Nanobody design against a CxxH/CxxC protein

An arginine near the N-terminus of the target, a CxxH/CxxC protein, stood out at this site, a long, positively charged side chain on a strand that continued with two leucines. The binder was a 126-residue nanobody. Structures and the effects of edits were all inferred by computation, and none was measured.

Target sequence: MARLLCKCGEYLSTVEAPNDVQLHVYTDKEWDDIINMGDLIDPLSIPDPKNEVWHCTNCGRIYVFNEDNTVKRIYSLEEDTEK

Starting nanobody: EVQLLESGGGEVQPGGSLRLSCAASGFTISNYALSWYRQAPGKQREWVSTILSSGRTFYAESVKGRFTISRDNAKNTLYLQMSSLRAEDTAVYYCAAENVREYDGVYIIEDDDDYWGQGTLVTVKP

In silico complex, binder last:
Amino acid sequence: MARLLCKCGEYLSTVEAPNDVQLHVYTDKEWDDIINMGDLIDPLSIPDPKNEVWHCTNCGRIYVFNEDNTVKRIYSLEEDTEK
Amino acid sequence: EVQLLESGGGEVQPGGSLRLSCAASGFTISNYALSWYRQAPGKQREWVSTILSSGRTFYAESVKGRFTISRDNAKNTLYLQMSSLRAEDTAVYYCAAENVREYDGVYIIEDDDDYWGQGTLVTVKP
């Protein structure tokens, strides 16, 4: 899966590598397993996260996908408190 | 045999207008999302606009207010009306028929079973 139209109308694509859309999200347990693989880690041996996660660069929505690329969860930005 | 054929490209002065057409044969466009993409020399192909089977439209920010996508299912044809053309609009324009899955107002564009045209060149003179 490489493209979607966000609920806000923004076109999101992960075709470009690197891109600003895909996030690499691990639980702390998953992360612990990665850092305990050895003293030196081959980047190619790092497992993919259980769920693919995308971020909308326009509206800030977060999309979490199932393994079959169906939508698992959509999180909407409630408010931007950074300013 | 399935074909999408773009037409209507050409040379135009800045601020001018062109209407692109994309005629489909060998399949019916009615249930497809239809899109325009463009590729300028030395650049990656970029998305321009999409019209869903429902008629809902989406536009890249760079073309909003200047381009209008439309479809005529009876003529099996997609259109792009381009206005206020600029030098940066110079590109080969491609039409595509795409399958889209919808989840609560999100549209996932599937990469399999897409149909693509061969492209039509639009040149906006300096």
């Amino acid at each position: 899966m490489a493209r979607l139209l966000c609920k806000c109308g923004e076109y999101l694509s992960t075709v470009e590598a690197p891109n600003d859309v895909q996030l690499h999200v691990y639980t702390d347990k998953e992360w612990d397993d990665i850092i305990n693989m050895g003293d030196l880690i081959d980047p190619l041996s790092i497992p993919d996260p259980k769920n693919e996660v995308w971020h909308c660069t326009n509206c800030g929505r977060i999309y979490v996908f199932n393994e079959d690329n169906t939508v698992k969860r959509i999180y909407s930005l409630e408010e931007d408190t950074e300013k | 045999e399935v074909q999408l054929l773009e037409s209507g490209g050409g040379e135009v002065q800045p601020g001018g207008s062109l209407r692109l057409s994309c005629a489909a044969s060998g399949f019916t466009i009615s249930n497809y999302a239809l899109s325009w993409y463009r590729q300028a020399p030395g650049k990656q192909r970029e998305w321009v606009s999409t019209i869903l089977s429902s008629g809902r439209t989406f536009y890249a920010e760079s073309v909003k207010g200047r381009f209008t996508i439309s479809r005529d299912n009876a003529k099996n044809t997609l259109y792009l009306q381009m206005s206020s053309l600029r030098a940066e609009d110079t590109a080969v324009y491609y039409c595509a028929a795409e399958n889209v899955r919808e989840y609560d107002g999100v549209y996932i564009i599937e990469d399999d079973d897409d149909y693509w045209g061969q492209g039509t060149l639009v040149t906006v003179k300096p």

Numbering ran sequentially along each chain, without an antibody scheme, and residues below are the binder's unless marked as the target's. In the starting model, CDR3 lay along that strand, with Tyr107 and Ile109 forming backbone hydrogen bonds to target Leu5 and Arg3 respectively. Glu98, Asp111 and Asp114 made salt bridges to the same arginine.

Trial 1 was Phe58Met in CDR2, which, taken on its own, was predicted to disfavor binding. The phenylalanine had rested against target Leu5 and Gly9, and the variant could not be placed reliably on the target. A flexible methionine may have covered that patch less well than a flat ring.

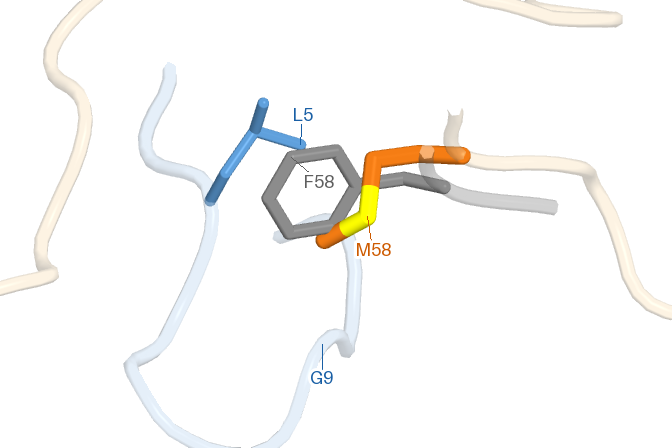
Phe58Met, with the old side chain in gray, the new one in orange and target Leu5 and Gly9 in blue. Each close-up shows one of several predicted models, with close polar atoms joined by dashes; only those that persist from model to model count as bonds in the text.

Trial 2 made the CDR3 edit Tyr107Leu, and the computed verdict was weaker binding. Tyrosine had both paired with the backbone of target Leu5 and packed against that residue. Leucine offered the same backbone groups but left the pose uncertain, suggesting that the side chain helped hold the pairing in place.

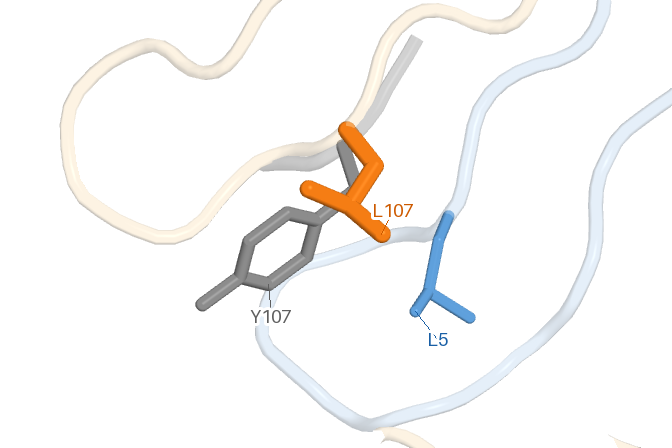
Tyr107Leu beside target Leu5.

Following Glu110Lys in trial 3, the complex showed impaired binding in the prediction. This CDR3 glutamate had only grazed target Arg3, and the variant had no dependable pose, so contacts explained little. A positive charge near the arginine may have been unwelcome.

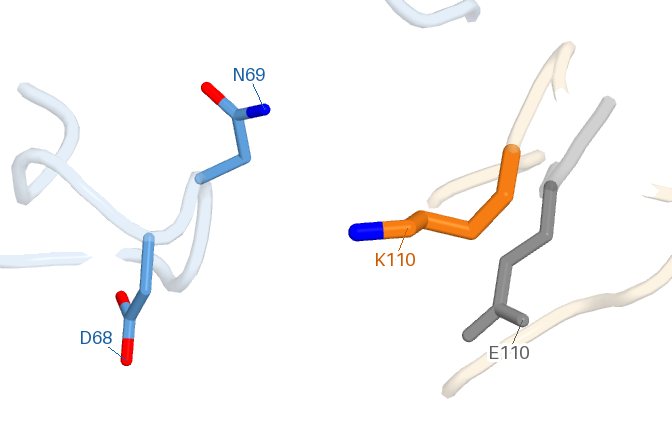
Glu110Lys with target Asp68 and Asn69.

Carrying Val106Leu, the modelled complex of trial 4 appeared less stable than the running best. The CDR3 valine had nestled against target Leu4, Lys7 and Tyr63. No clear binding mode emerged with leucine, perhaps because its extra carbon crowded the space.

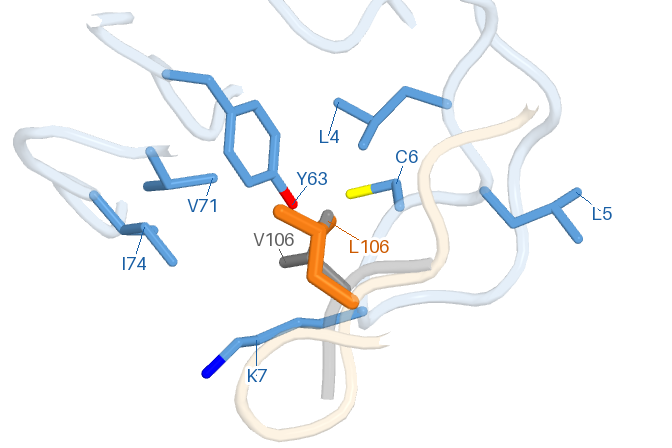
Val106Leu among target residues including Leu4, Lys7 and Tyr63.

The Glu98Ser variant of trial 5 was expected to bind about as well as the running best. At the base of CDR3, a salt bridge to target Arg3 gave way to a glancing contact, and Ile109 lost touch with target Tyr11. Asp111 and Asp114 may have supplied enough negative charge without it. The edit was not kept.

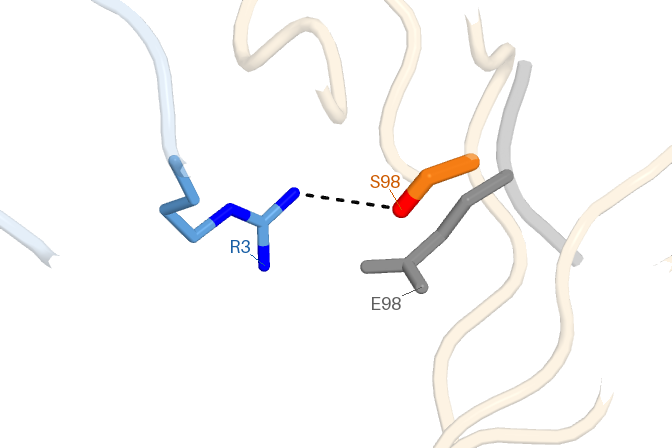
Glu98Ser beside target Arg3.

Taken together, Val106Met and Tyr107Leu in trial 6 were predicted to disfavor binding strongly. The original pair had contacted target Leu4, Leu5, Lys7 and Tyr63, whereas the variant's placement was unresolved. The loss exceeded that from Tyr107Leu alone, again suggesting little room for a longer side chain at 106.

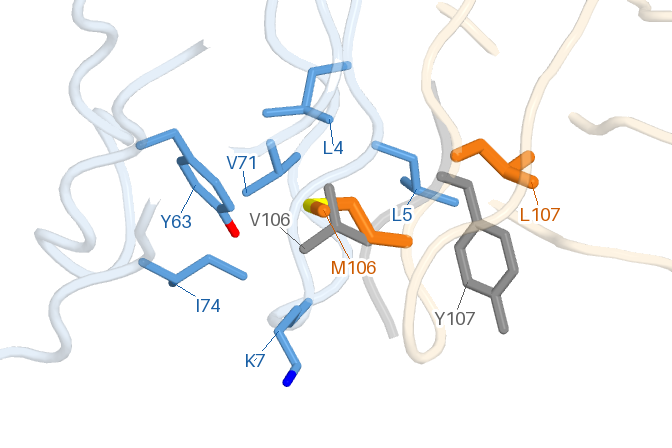
Val106Met and Tyr107Leu among target residues including Leu4, Leu5, Lys7 and Tyr63.

Trial 7 made the CDR3 edit Asp111Met, which was computed to destabilize binding. Methionine could not replace the aspartate's salt bridge to target Arg3, and no trustworthy pose was found. This carboxylate seemed to matter more than that of Glu98.

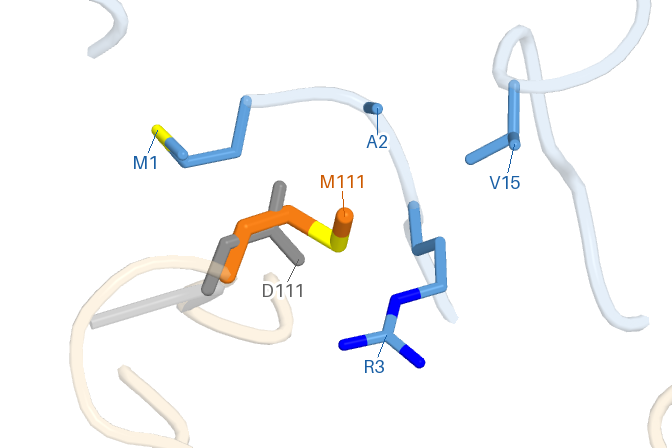
Asp111Met with target Met1, Ala2, Arg3 and Val15.

After Glu98Tyr in trial 8, predicted binding was severely impaired. The edit removed a salt-bridge partner of target Arg3 and left the binder's position in doubt. Serine had removed the same charge harmlessly, so the bulk of the ring was the likelier cause.

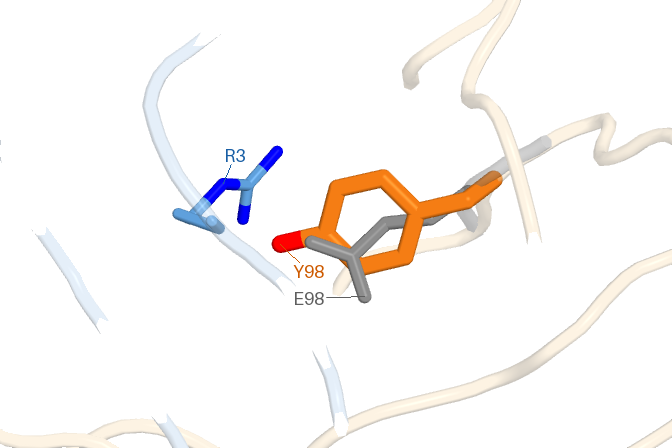
Glu98Tyr, laid onto the earlier design's pose, beside target Arg3.

With Ile109Trp, the modelled complex of trial 9 appeared more stable than the running best, until then the starting design. Tryptophan kept the backbone bond to target Arg3 and the packing against target Arg3, Leu5 and Tyr11, and also reached target Leu4. Its broad ring plausibly covered more of the strand, although Phe58 lost contact with target Gly9. The edit was carried forward.

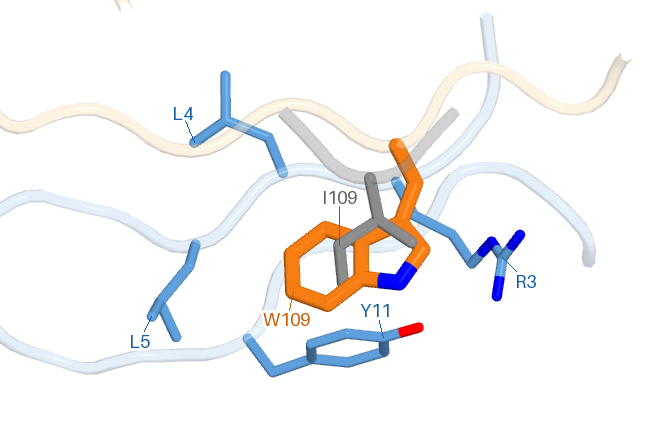
Ile109Trp with target Arg3, Leu4, Leu5 and Tyr11.

Trial 10 combined Leu52Val and Val106Ala, and the variant was expected to bind better. Position 52 in CDR2 had no lasting target contact before or after. Alanine at 106 stayed against target Tyr63 and exchanged target Leu4 and Lys7 for target Cys6. Arg56 gained a hydrogen bond to the backbone of target Lys7, Thr50 and Phe58 regained target Leu5 and Gly9 respectively, and Gln44 left target Glu16. The smaller alanine may have let the binder settle differently, but neither edit was tested alone. Both were kept.

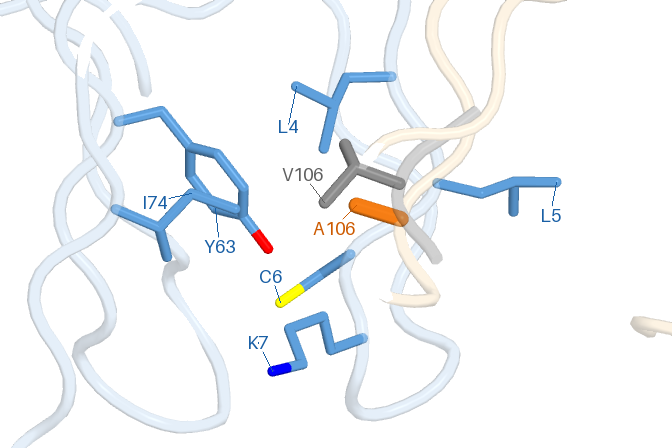
Val106Ala among target residues including Leu4, Cys6, Lys7 and Tyr63.

On its own, Asp104Tyr in trial 11 appeared neutral for predicted binding. The CDR3 aspartate had held target Lys7 through a salt bridge and a backbone hydrogen bond, while tyrosine merely brushed it. New packing between Tyr103 and target Thr70 may have compensated. The running best retained Asp104.

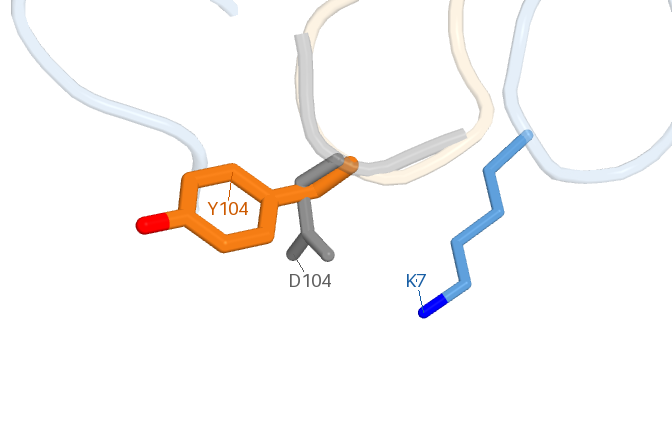
Asp104Tyr beside target Lys7.

Trial 12 was the reversion Trp109Ile, and the computed verdict on binding was neutral. Isoleucine gave up target Leu4 but kept the position's other contacts. Tryptophan's earlier advantage thus seemed to depend on the surrounding sequence, which now included Val52 and Ala106. Trp109 stayed.

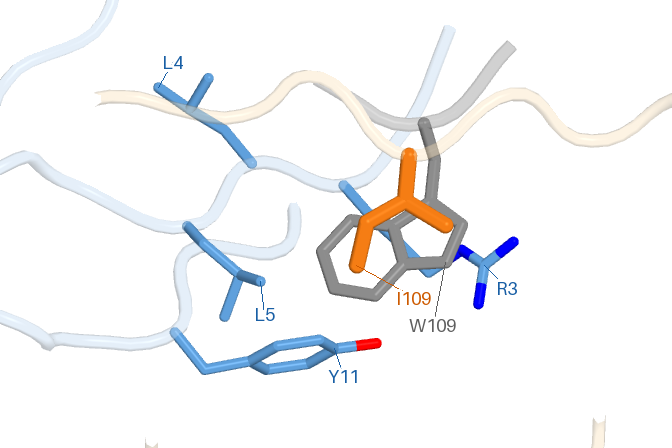
Trp109Ile with target Arg3, Leu4, Leu5 and Tyr11.

Following Asp114Lys in trial 13, the model showed impaired binding. By this stage the CDR3 aspartate made only marginal contact with target Arg3, but lysine put a like charge close to that arginine. Repulsion was therefore a more plausible cause than a lost contact.

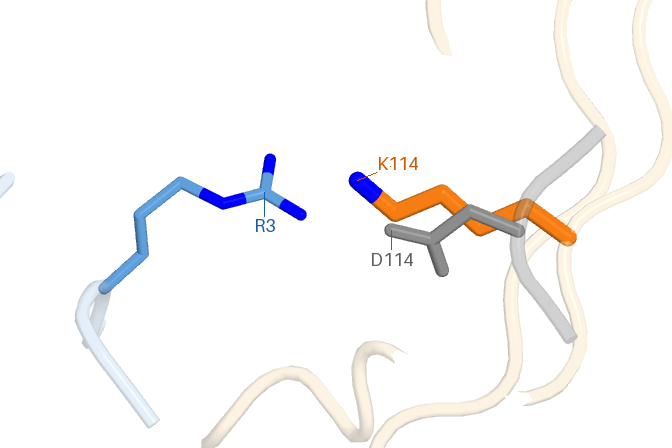
Asp114Lys beside target Arg3.

Carrying Tyr103Trp and Tyr107Phe in CDR3, the predicted complex of trial 14 appeared far less stable than the running best. Tyr103 had leaned on target Val71 and Ile74, and Tyr107 on target Leu5. The variant had no reliable pose, and the effects of added bulk at 103 and two lost hydroxyls could not be separated.

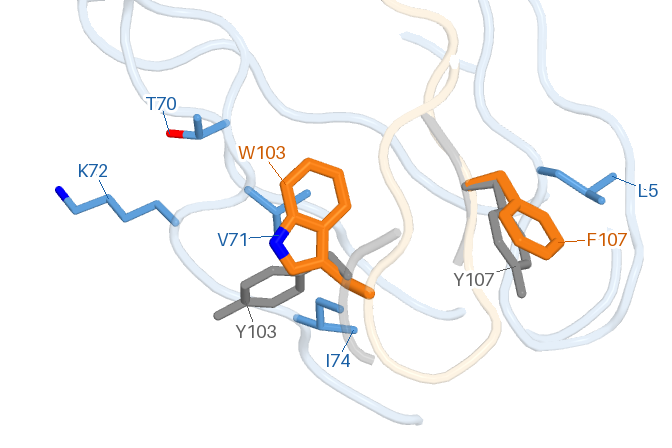
Tyr103Trp and Tyr107Phe among target residues including Leu5, Val71 and Ile74.

The Ile108Leu variant of trial 15 was expected to bind the target better. This CDR3 side chain stayed against target Leu4 but traded target Met1 and Val71 for target Phe65. Moving the branch point outward may have improved the hydrophobic fit, even though Asp104 lost its backbone hydrogen bond to target Lys7. The edit joined the running best.

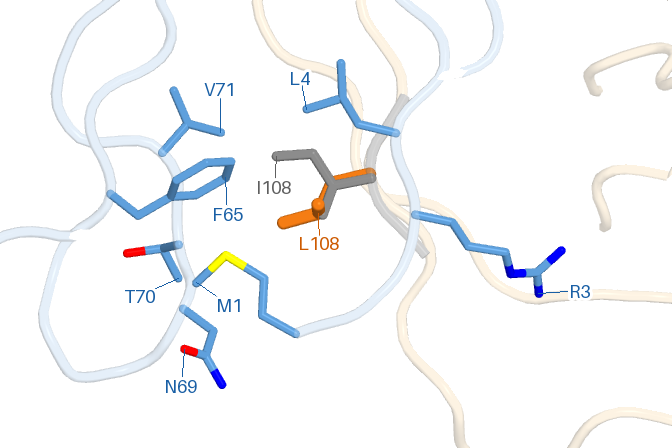
Ile108Leu among target residues including Met1, Leu4, Phe65 and Val71.

As a pair, Arg56Thr and Trp109Leu in trial 16 were predicted to disfavor binding. In CDR2, the short threonine lost arginine's hydrogen bond to the backbone of target Lys7. Leucine kept the backbone pairing but no longer reached target Leu4 or Tyr11. Either loss could have been responsible, and new contacts from Asp111 to target Met1 and a restored salt bridge from Asp114 to target Arg3 did not make up the difference.

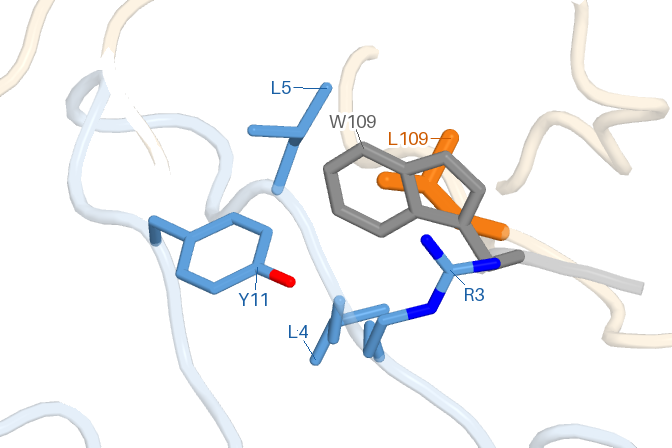
Trp109Leu with target Arg3, Leu4, Leu5 and Tyr11.

Trial 17 made the CDR3 edit Gly105Tyr, computed to be strongly destabilizing for binding. Glycine had only skimmed target Cys6 and Lys7, whereas tyrosine made backbone hydrogen bonds with target Lys7 and Tyr63 and lay against target Ile74. These added contacts did not explain the result. The loop may have needed glycine's backbone freedom.

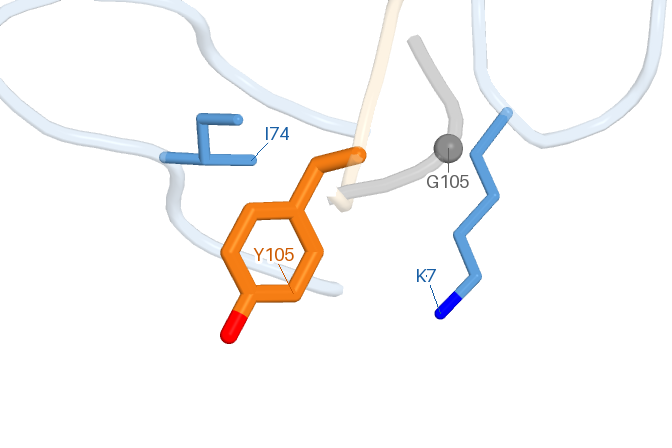
Gly105Tyr with target Lys7 and Ile74.

After Phe58Ile and Leu108Asn in trial 18, predicted binding fell sharply. The edits removed the ring over target Leu5 and Gly9 and put a polar amide where leucine had met target Leu4 and Phe65. The pose became uncertain, and either edit could have undermined hydrophobic packing.

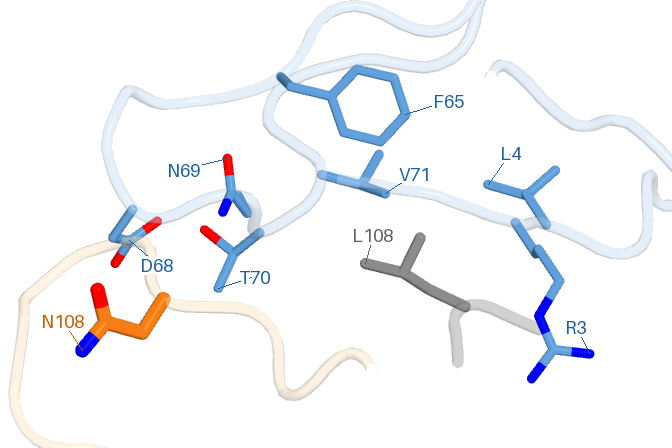
Leu108Asn, laid onto the earlier design's pose, among target residues including Leu4 and Phe65.

With Phe58Trp and Trp109Glu, the modelled complex of trial 19 appeared far less stable than the running best. No convincing pose emerged. Glutamate might have complemented target Arg3, but it probably suited target Leu4, Leu5 and Tyr11 poorly, and a larger ring at 58 may have crowded target Leu5 and Gly9. Neither edit was isolated.

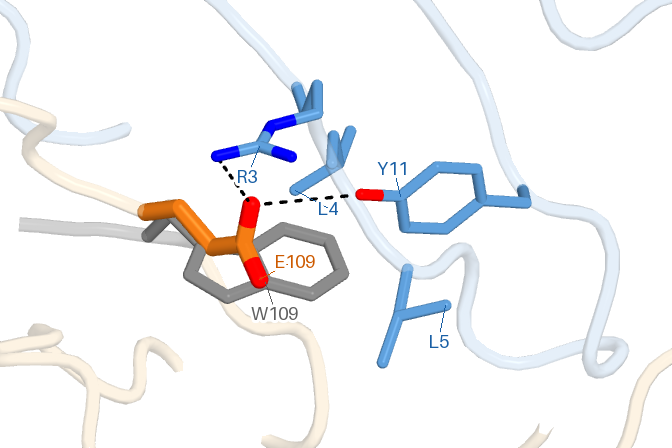
Trp109Glu with target Arg3, Leu4, Leu5 and Tyr11.

The best design overall came from trial 15 and carried Leu52Val, Val106Ala, Ile108Leu and Ile109Trp. It was predicted to bind far better than the start, with a confidently modelled interface.

Final nanobody: EVQLLESGGGEVQPGGSLRLSCAASGFTISNYALSWYRQAPGKQREWVSTIVSSGRTFYAESVKGRFTISRDNAKNTLYLQMSSLRAEDTAVYYCAAENVREYDGAYLWEDDDDYWGQGTLVTVKP

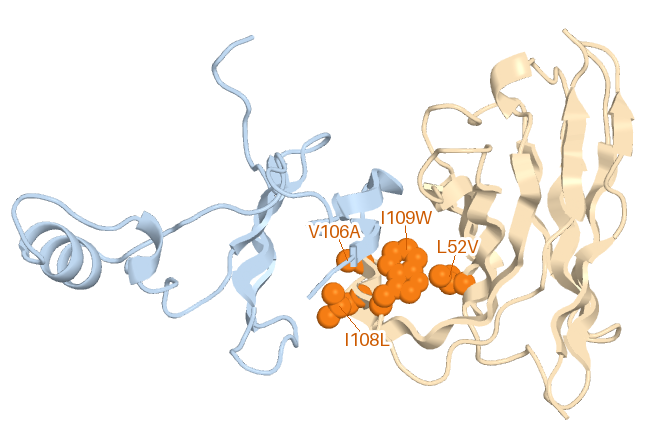
The whole final complex, with the target in pale blue, the binder in pale orange and side chains that differ from the start as orange spheres.

Overall, the predictions favored a CDR3 paired through the backbone at 107 and 109 with target Leu5 and Arg3, and surrounded by hydrophobic packing. That meant tyrosine at 107, leucine at 108 against target Leu4 and Phe65, and tryptophan at 109, although isoleucine did about as well there once Val52 and Ala106 were present. Phe58 covered target Leu5 alongside the unedited Trp47 and Thr50, while Arg56 and Tyr103 bonded to the target's backbone, though neither was edited alone. Small residues suited 105 and 106, and acidic ones suited 110, 111 and 114 near target Arg3, whereas the salt bridges from 98 and 104 each appeared dispensable. The predictions disfavored lysine near target Arg3, added bulk at 98, 105 or 106, losing the ring at 58 or 107 and, on the evidence of paired edits only, polar side chains at 108 or 109.